# Reading a nanobody interface on a DUF982 protein

A phenylalanine, the only one in its chain, stood out from a helix at the site studied here. Nearby lay a short strand, a loop carrying an arginine and a proline, and a helical stretch rich in alanine. The target was a DUF982 domain-containing protein from Mesorhizobium, and the binder was a nanobody (VHH).

Target sequence, possibly one domain of the protein: MKGSRPVISLLDFDILSRALTSAIRESPESDSMVQARELVCLYTGKKSADQNLIAALLHASRAQLDVEASKTNRPARID

Starting nanobody: EVQLVESGGGLVKPGGSLRLSCAASGRSISNYNMAWFRQAPGKEREFVSAILPNGVLLYADSVKGRFTISRDNAKNSLYLQMNSLRAEDTAVYYCAAQPTAANLGSSGRYDYWGQGTLVTVSS

Predicted structure:
Amino acid sequence: MKGSRPVISLLDFDILSRALTSAIRESPESDSMVQARELVCLYTGKKSADQNLIAALLHASRAQLDVEASKTNRPARID
Amino acid sequence: EVQLVESGGGLVKPGGSLRLSCAASGRSISNYNMAWFRQAPGKEREFVSAILPNGVLLYADSVKGRFTISRDNAKNSLYLQMNSLRAEDTAVYYCAAQPTAANLGSSGRYDYWGQGTLVTVSS
Repeated sequence: MKGSRPVISLLDFDILSRALTSAIRESPESDSMVQARELVCLYTGKKSADQNLIAALLHASRAQLDVEASKTNRPARID
Repeated sequence: EVQLVESGGGLVKPGGSLRLSCAASGRSISNYNMAWFRQAPGKEREFVSAILPNGVLLYADSVKGRFTISRDNAKNSLYLQMNSLRAEDTAVYYCAAQPTAANLGSSGRYDYWGQGTLVTVSS
């Protein structure tokens, strides 16, 4: 099946990646795969999202979150 | 560590085509985000195209439809097919790699760079 490979502009990829990173950060218990799929569908206006694009966004967001975790001194939780 | 060496640059007439190659060594590029950047004299380095490990393709709007990025994992090489070349495509072209699972530790997207290959589009 030629032509199935997703193509996206750099700008759109960065927008989606930043949105996904924020969604994961704000809702860490949620399924990040579902979050990514819904963001892609919302942004593209399509009913479905390319699985390879979803995987690429998740990978980019995980890399960003790992960078943030390595730089953050996280204080103990106090109620 | 990944070492990248670009080749295939040269002088080409407007409307012509050129194919750039980037030979990688040290590690397989199959799991890296691979990209081409370019830098014209007096300008900042700008993104041209990328191919992700799972086959997602990214292009700058200025080259979309004219340039095609591809990768040959067996040859550990990245390619940029440039068609319909214009004077404004004149630049030094760089191959770059970003590790898939590596902690970047910096603000840059790409940790490994080649030394560049010059493309001149001129009559």

All structures and effects described here came from computer prediction of the interface, and none was measured. Each variant was made from the baseline, meaning the best design up to that point, and compared with it. Numbering runs sequentially along each chain and follows no antibody scheme.

## 1. G55D

Gly55, in the binder's CDR2 loop, was replaced by aspartate. The starting design could not be placed reliably on the target, so the glycine had no contacts to describe. Predicted binding was stronger, and the variant became the baseline. Asp55 formed a salt bridge with the target's Arg5, and this pairing of opposite charges probably helped to position CDR2.

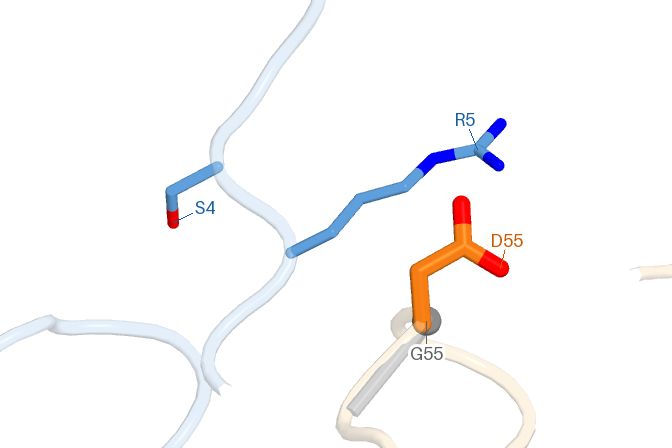
G55D beside the target's Ser4 and Arg5, with the old side chain in gray, the new one in orange and target residues in blue. Only one of the repeated predictions is pictured each time, with dashes for its possible hydrogen bonds; a bond that most other predictions lack is treated as absent in the text.

## 2. Y59V

Tyr59 of CDR2, here changed to valine, had rested against the target's Val7 while its backbone hydrogen-bonded to those of Ile8 and Leu10. The modelled interface improved, and Val59 was kept. The backbone bonds survived, but the Val7 contact did not, so the contacts alone did not explain the gain. Valine's liking for extended backbones may have contributed.

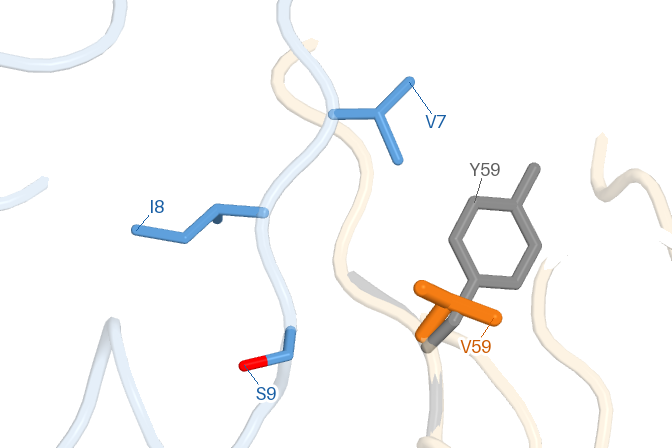
Y59V with the target's Val7, Ile8 and Ser9.

## 3. L104K

In CDR3, lysine replaced Leu104, which had lain against the ring of the target's Phe13. The replacement was predicted to be very harmful and was dropped. No dependable binding arrangement emerged. A likely reason was that a charged amine is costly to remove from water and makes a poor substitute for leucine in a nonpolar contact.

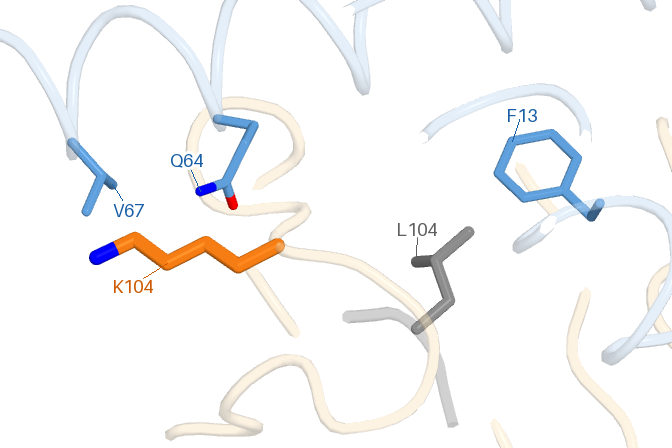
L104K laid onto the baseline's pose, with the target's Phe13, Gln64 and Val67.

## 4. D55I + V59T

Two CDR2 residues changed together. Asp55, which had packed against the target's Arg5 and paired with its charge, became isoleucine. Val59, bonded through its backbone to the target's Ile8 and Leu10, became threonine.

Predicted binding was much weaker, and the baseline stood. The complex could no longer be modelled with confidence. Isoleucine cannot make a salt bridge, and threonine puts a hydroxyl where valine has a methyl group, but the variant did not separate these effects.

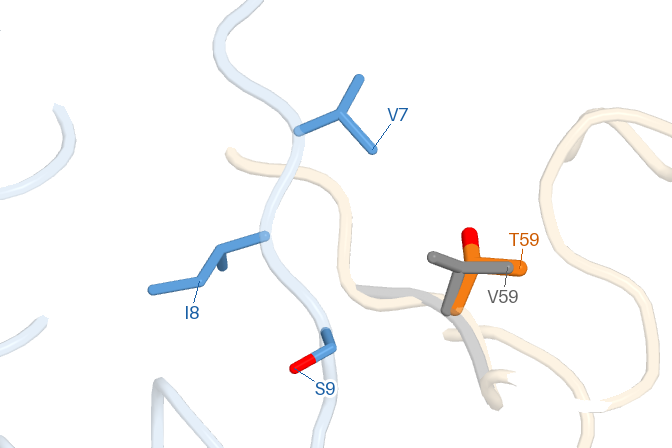
V59T laid onto the baseline's pose, with the target's Val7, Ile8 and Ser9.

## 5. N54Q

Asn54 of CDR2 was lengthened to glutamine. It had concentrated on the target's Asn52, packing against it and making hydrogen bonds through both backbone and side chain. This replacement was predicted to be helpful and was carried forward.

Gln54 kept the bond from its own backbone to Asn52 and now lay against the target's Ala55 and Ala56. The extra methylene apparently let it reach along the helix, where small alanine side chains left room.

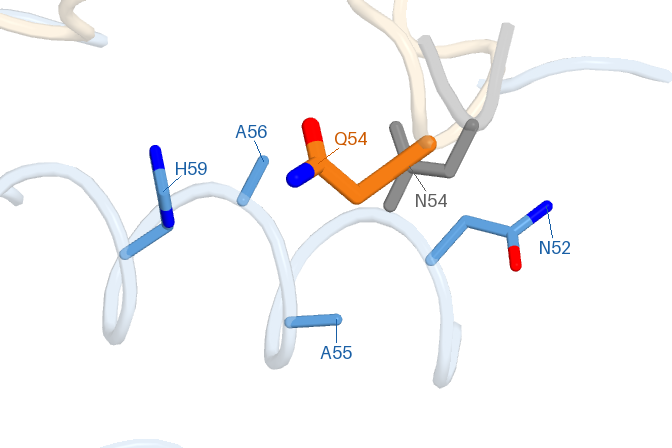
N54Q with the target's Asn52, Ala55, Ala56 and His59.

## 6. V56G

Val56 of CDR2 had nestled among the target's Pro6, Asn52, Leu53 and Ala56. With glycine in its place, the modelled interface deteriorated sharply, and valine was retained. The variant found no reliable position on the target. Removing the side chain probably left a hollow between the target's loop and helix, and it may also have loosened CDR2.

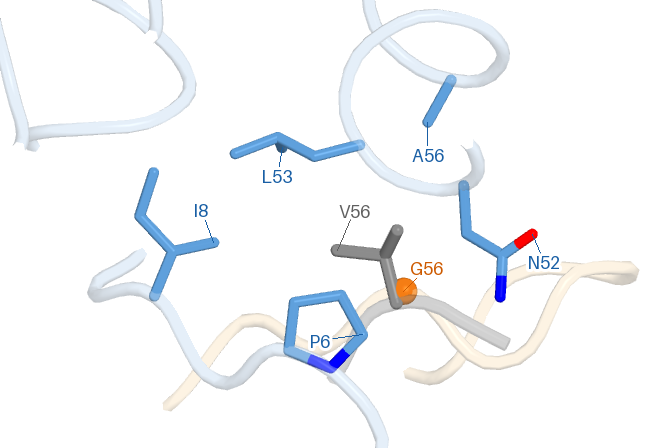
V56G laid onto the baseline's pose, with the target's Pro6, Ile8, Asn52, Leu53 and Ala56.

## 7. V59W

Tryptophan replaced the binder's Val59, whose contacts had been backbone bonds to the target's Ile8 and Leu10. The change was predicted to be harmless but brought no clear gain, so Val59 stayed. Trp59 preserved both bonds and added contact with the target's Val7. That such different side chains fared alike suggested that the backbone did most of the work here.

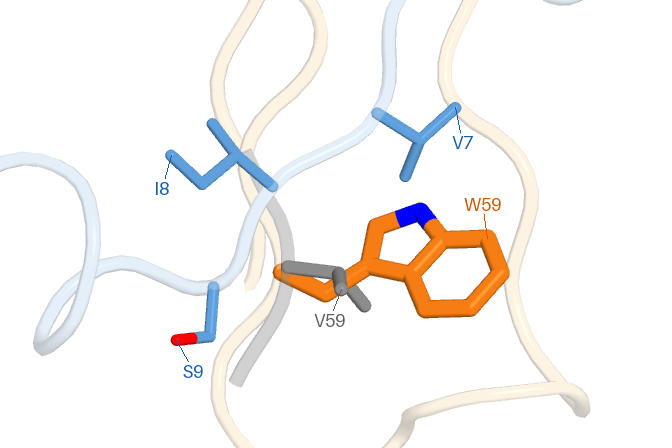
V59W with the target's Val7, Ile8 and Ser9.

## 8. D55G

The binder's Asp55 went back to glycine. In this baseline it had leaned on the target's Arg5, though without a modelled salt bridge. Predicted binding was weaker, and aspartate was kept.

Gly55 only grazed the target's Arg5 and Pro6, and the neighbouring binder residue, Gln54, lost its backbone bond to Asn52. Aspartate therefore seemed to steady this part of CDR2 as well as complement the arginine.

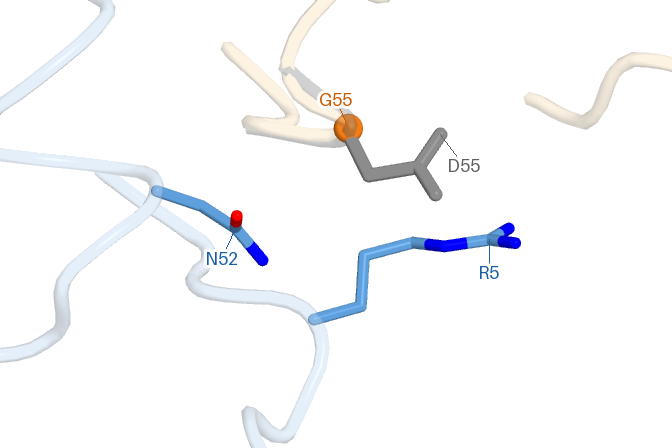
D55G with the target's Arg5 and Asn52.

## 9. L52D

Leu52 of CDR2, which had touched the target's Phe13, was exchanged for aspartate. The result was far weaker predicted binding, and the baseline was unchanged. No trustworthy complex was obtained. A short, charged side chain presumably could not cover the aromatic ring as leucine had, and would have lost hydration in approaching it.

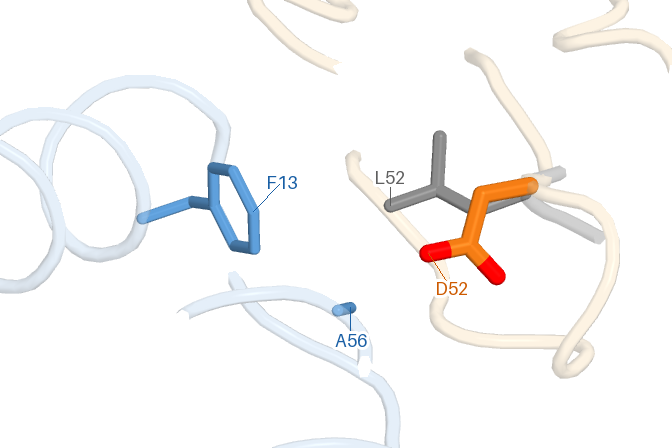
L52D laid onto the baseline's pose, with the target's Phe13 and Ala56.

## 10. L57F

Phenylalanine took the place of Leu57 in CDR2. The leucine had lain against the target's Val7, with backbone-to-backbone bonds to Pro6 and Ile8. The modelled interface deteriorated, so leucine remained.

Phe57 kept all of these contacts and also reached the target's Arg5, which left the loss unexplained. An added contact is not necessarily a favorable one.

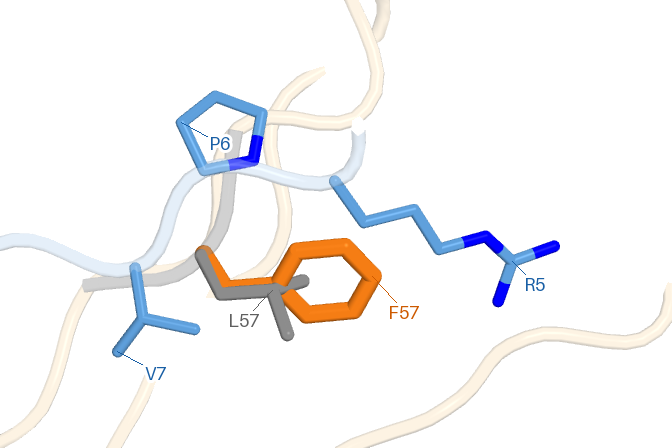
L57F with the target's Arg5, Pro6 and Val7.

## 11. V56Y

The binder's Val56, surrounded by the target's Pro6, Asn52, Leu53 and Ala56, became tyrosine. This was predicted to be severely harmful and was not adopted. The binder's placement became uncertain, most likely because a space that suited valine could not hold a large, rigid ring.

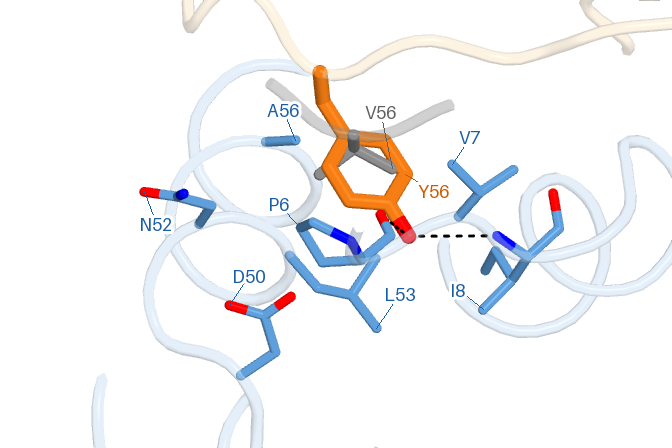
V56Y with the target's Pro6, Val7, Ile8, Asp50, Asn52, Leu53 and Ala56.

## 12. V56L

Leucine was tried in place of the binder's Val56, in the same recess formed by the target's Pro6, Asn52, Leu53 and Ala56. Predicted binding was much weaker, and valine stayed.

Leu56 touched the target's Pro6, Ile8, Phe13, Leu53 and Ala56, but no longer Asn52. Leucine is only one carbon larger, yet it branches farther from the backbone. The recess evidently depended on shape as well as nonpolar character.

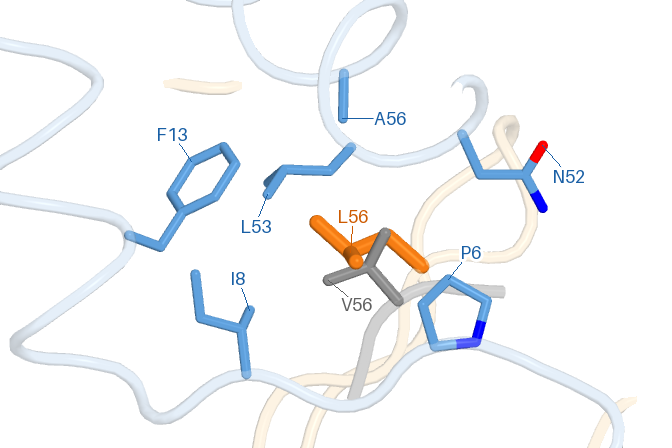
V56L with the target's Pro6, Ile8, Phe13, Asn52, Leu53 and Ala56.

## 13. P53I + N103D

Pro53 in CDR2 became isoleucine, and Asn103 in CDR3 became aspartate. Neither had been in consistent contact with the target. The modelled interface improved greatly, and both replacements entered the baseline.

Ile53 just brushed the target's His59, and Asp103 had no lasting partner on the target. The binder's Gln54, however, gained a hydrogen bond to His59. The benefit may thus have been indirect, arising from loop shape or charge, and this variant alone could not assign it to either replacement.

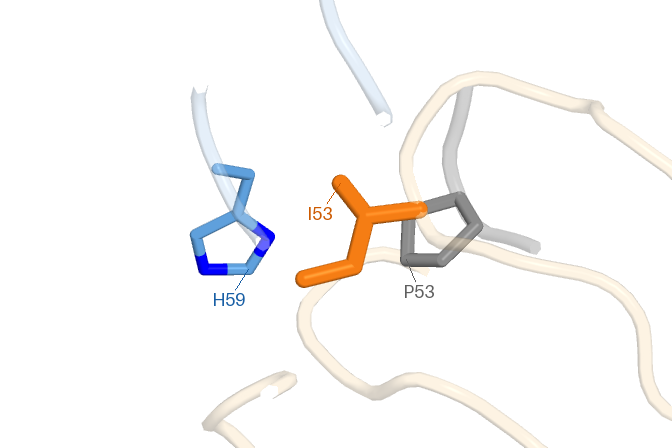
P53I with the target's His59.

## 14. V56T

Threonine replaced the binder's Val56, which still sat among the target's Pro6, Asn52, Leu53 and Ala56. The replacement was predicted to be highly harmful and was set aside.

Thr56 packed against Pro6 and Ala56 and hydrogen-bonded to the backbone at Asn52 and Leu53. Because threonine nearly matches valine in shape, polarity was the likely problem. The new bonds apparently did not repay the cost of burying a hydroxyl and giving up nonpolar contact.

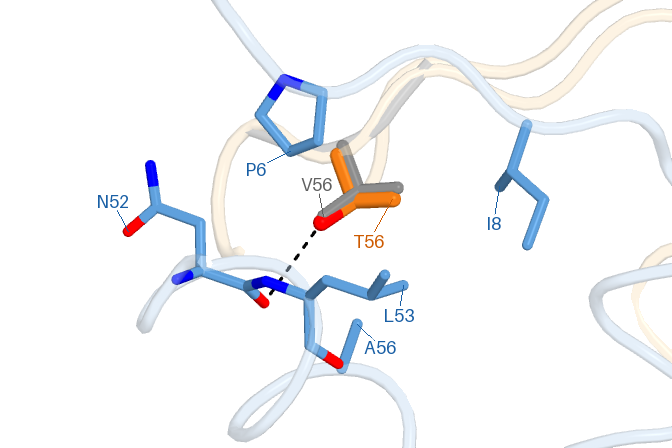
V56T with the target's Pro6, Ile8, Asn52, Leu53 and Ala56.

## 15. L104W

Leu104, the CDR3 partner of the target's Phe13, was enlarged to tryptophan. The modelled interface deteriorated badly, and leucine was retained. Trp104 met the target's Ala60 instead of Phe13, while the binder's Ala101 lost its own contact with Ala60. The bulky ring seemed unable to take leucine's place and to have displaced a neighbour.

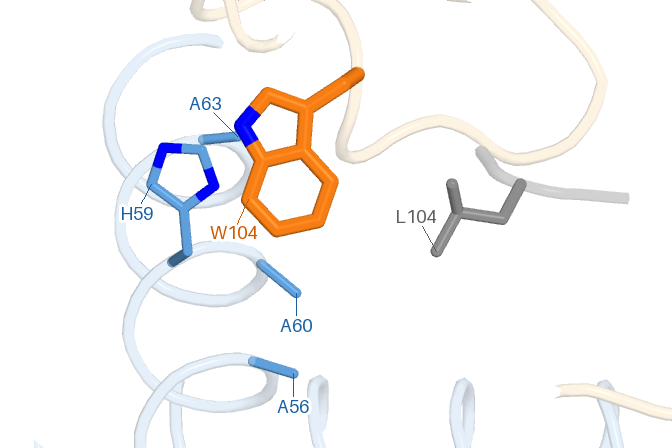
L104W with the baseline binder laid onto the variant's pose, beside the target's Ala56, His59, Ala60 and Ala63.

## 16. V56L

Leucine again replaced the binder's Val56, now with Ile53 and Asp103 present. The valine had touched the target's Pro6, Asn52, Leu53 and Ala56. Predicted binding was far weaker here too, and the baseline held.

Leu56 once more gained Ile8 and Phe13 at the expense of Asn52. Elsewhere in the binder, Val59 picked up the target's Val7, and Gln54 stopped packing against Asn52. These shifts suggested that the longer side chain had nudged CDR2 out of place.

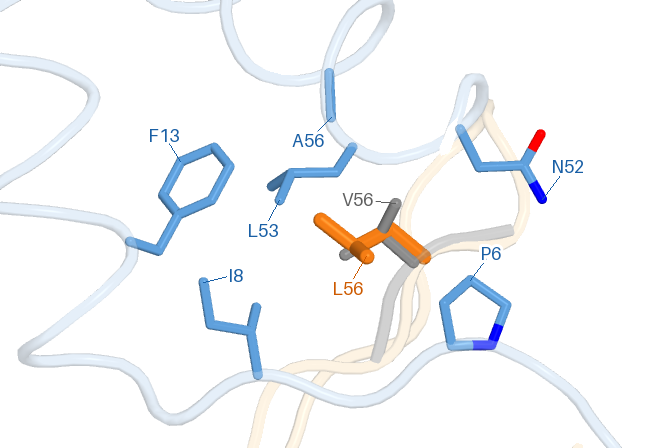
V56L with the target's Pro6, Ile8, Phe13, Asn52, Leu53 and Ala56.

## 17. Q54N

The binder's Gln54 was shortened to asparagine. It had lain along the target's Asn52, Ala55 and Ala56, bonding to Asn52 through its backbone and to His59 through its side chain. The reversal was predicted to be harmful, so glutamine stayed. Asn54 made only a hydrogen bond to the backbone of Asn52, and was probably too short to span the alanines and reach the histidine.

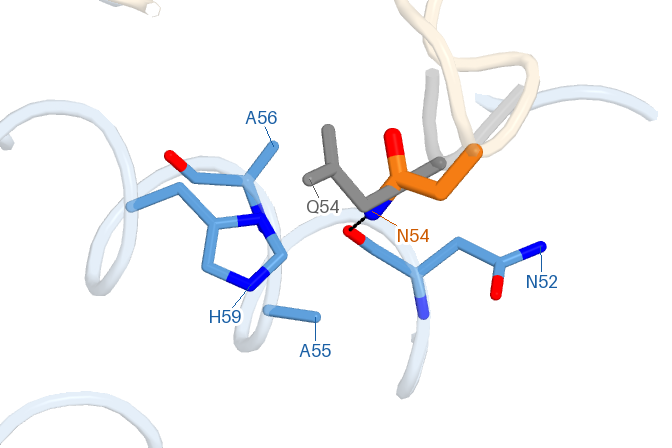
Q54N with the target's Asn52, Ala55, Ala56 and His59.

## 18. I53P

The binder's Ile53, in glancing contact with the target's His59, returned to proline while Asp103 remained. Weaker predicted binding followed, and isoleucine was kept.

Pro53 had no stable target contact, and the binder's Gln54 lost its bond to His59. This isolated a contribution from Ile53, perhaps because proline's ring restricted the backbone and turned the adjacent glutamine away. Asp103 was never tested alone, so its share remained uncertain.

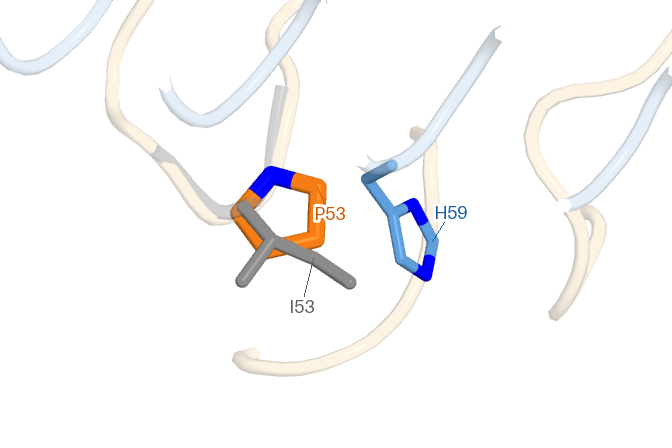
I53P with the target's His59.

## 19. Q54L

Leucine replaced the binder's Gln54, which had covered the target's Asn52, Ala55 and Ala56 and hydrogen-bonded to Asn52 and His59. The modelled interface deteriorated, leaving the baseline as it was.

Leu54 kept the backbone bond to Asn52 and rested on Ala55, Ala56 and His59, but its side chain could not form a hydrogen bond. Together with the asparagine result, this suggested that the position benefited from both length and a polar tip.

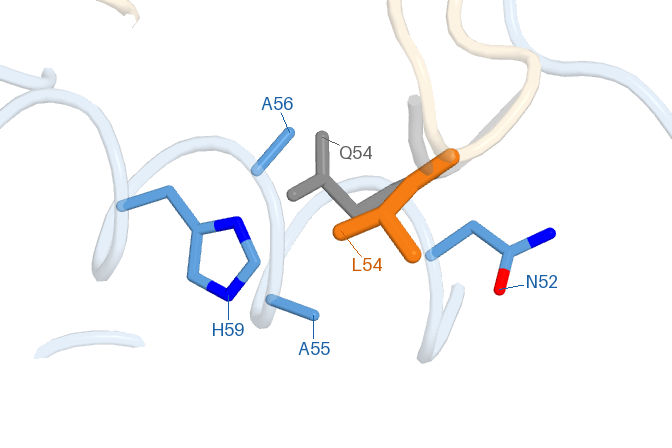
Q54L with the target's Asn52, Ala55, Ala56 and His59.

## The best design and what the target favored

The best design overall was variant 13, carrying P53I + N54Q + G55D + Y59V + N103D. Its predicted binding was far stronger than that of the start, and its interface was modelled with confidence.

Its sequence: EVQLVESGGGLVKPGGSLRLSCAASGRSISNYNMAWFRQAPGKEREFVSAILIQDVLLVADSVKGRFTISRDNAKNSLYLQMNSLRAEDTAVYYCAAQPTAADLGSSGRYDYWGQGTLVTVSS

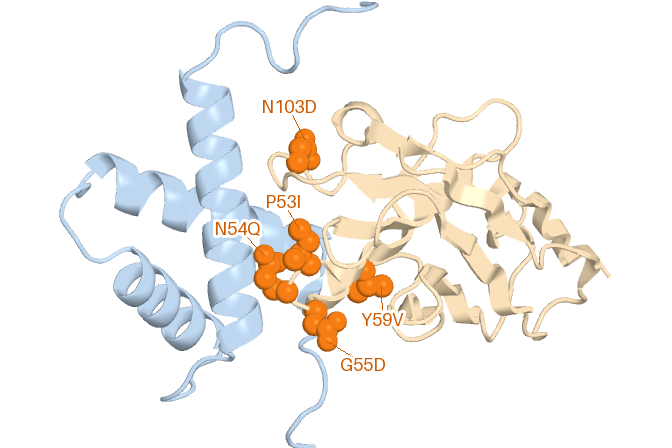
The whole final complex, with the target in pale blue, the binder in pale orange and the side chains that differ from the start as orange spheres.

The predictions favored an interface carried mainly by CDR2. The backbones of the binder's Leu57 and Val59 paired with the target's Pro6, Ile8 and Leu10. Leucine did better than phenylalanine at position 57, while at 59 valine did better than tyrosine and about as well as tryptophan. Around this pairing, the binder's Leu52, Leu58 and Leu104 gathered on the target's Phe13. Framework Phe47 met the target's Leu10, and Ala101 and Ala102 of CDR3 lay along the target helix at His59, Ala60 and Ala63, although these three binder residues and Leu58 were never varied.

Position 56 was predicted to need valine's compact, nonpolar shape, since every smaller, larger or more polar replacement tried there fared much worse. Polar groups were favored where they had partners: the binder's Asp55 beside the target's Arg5, and its Gln54 reaching His59, helped by isoleucine at 53. The predictions argued against charge at binder positions 52 and 104, a bulky ring at 104, proline at 53, a shorter or purely nonpolar side chain at 54, and glycine at 55.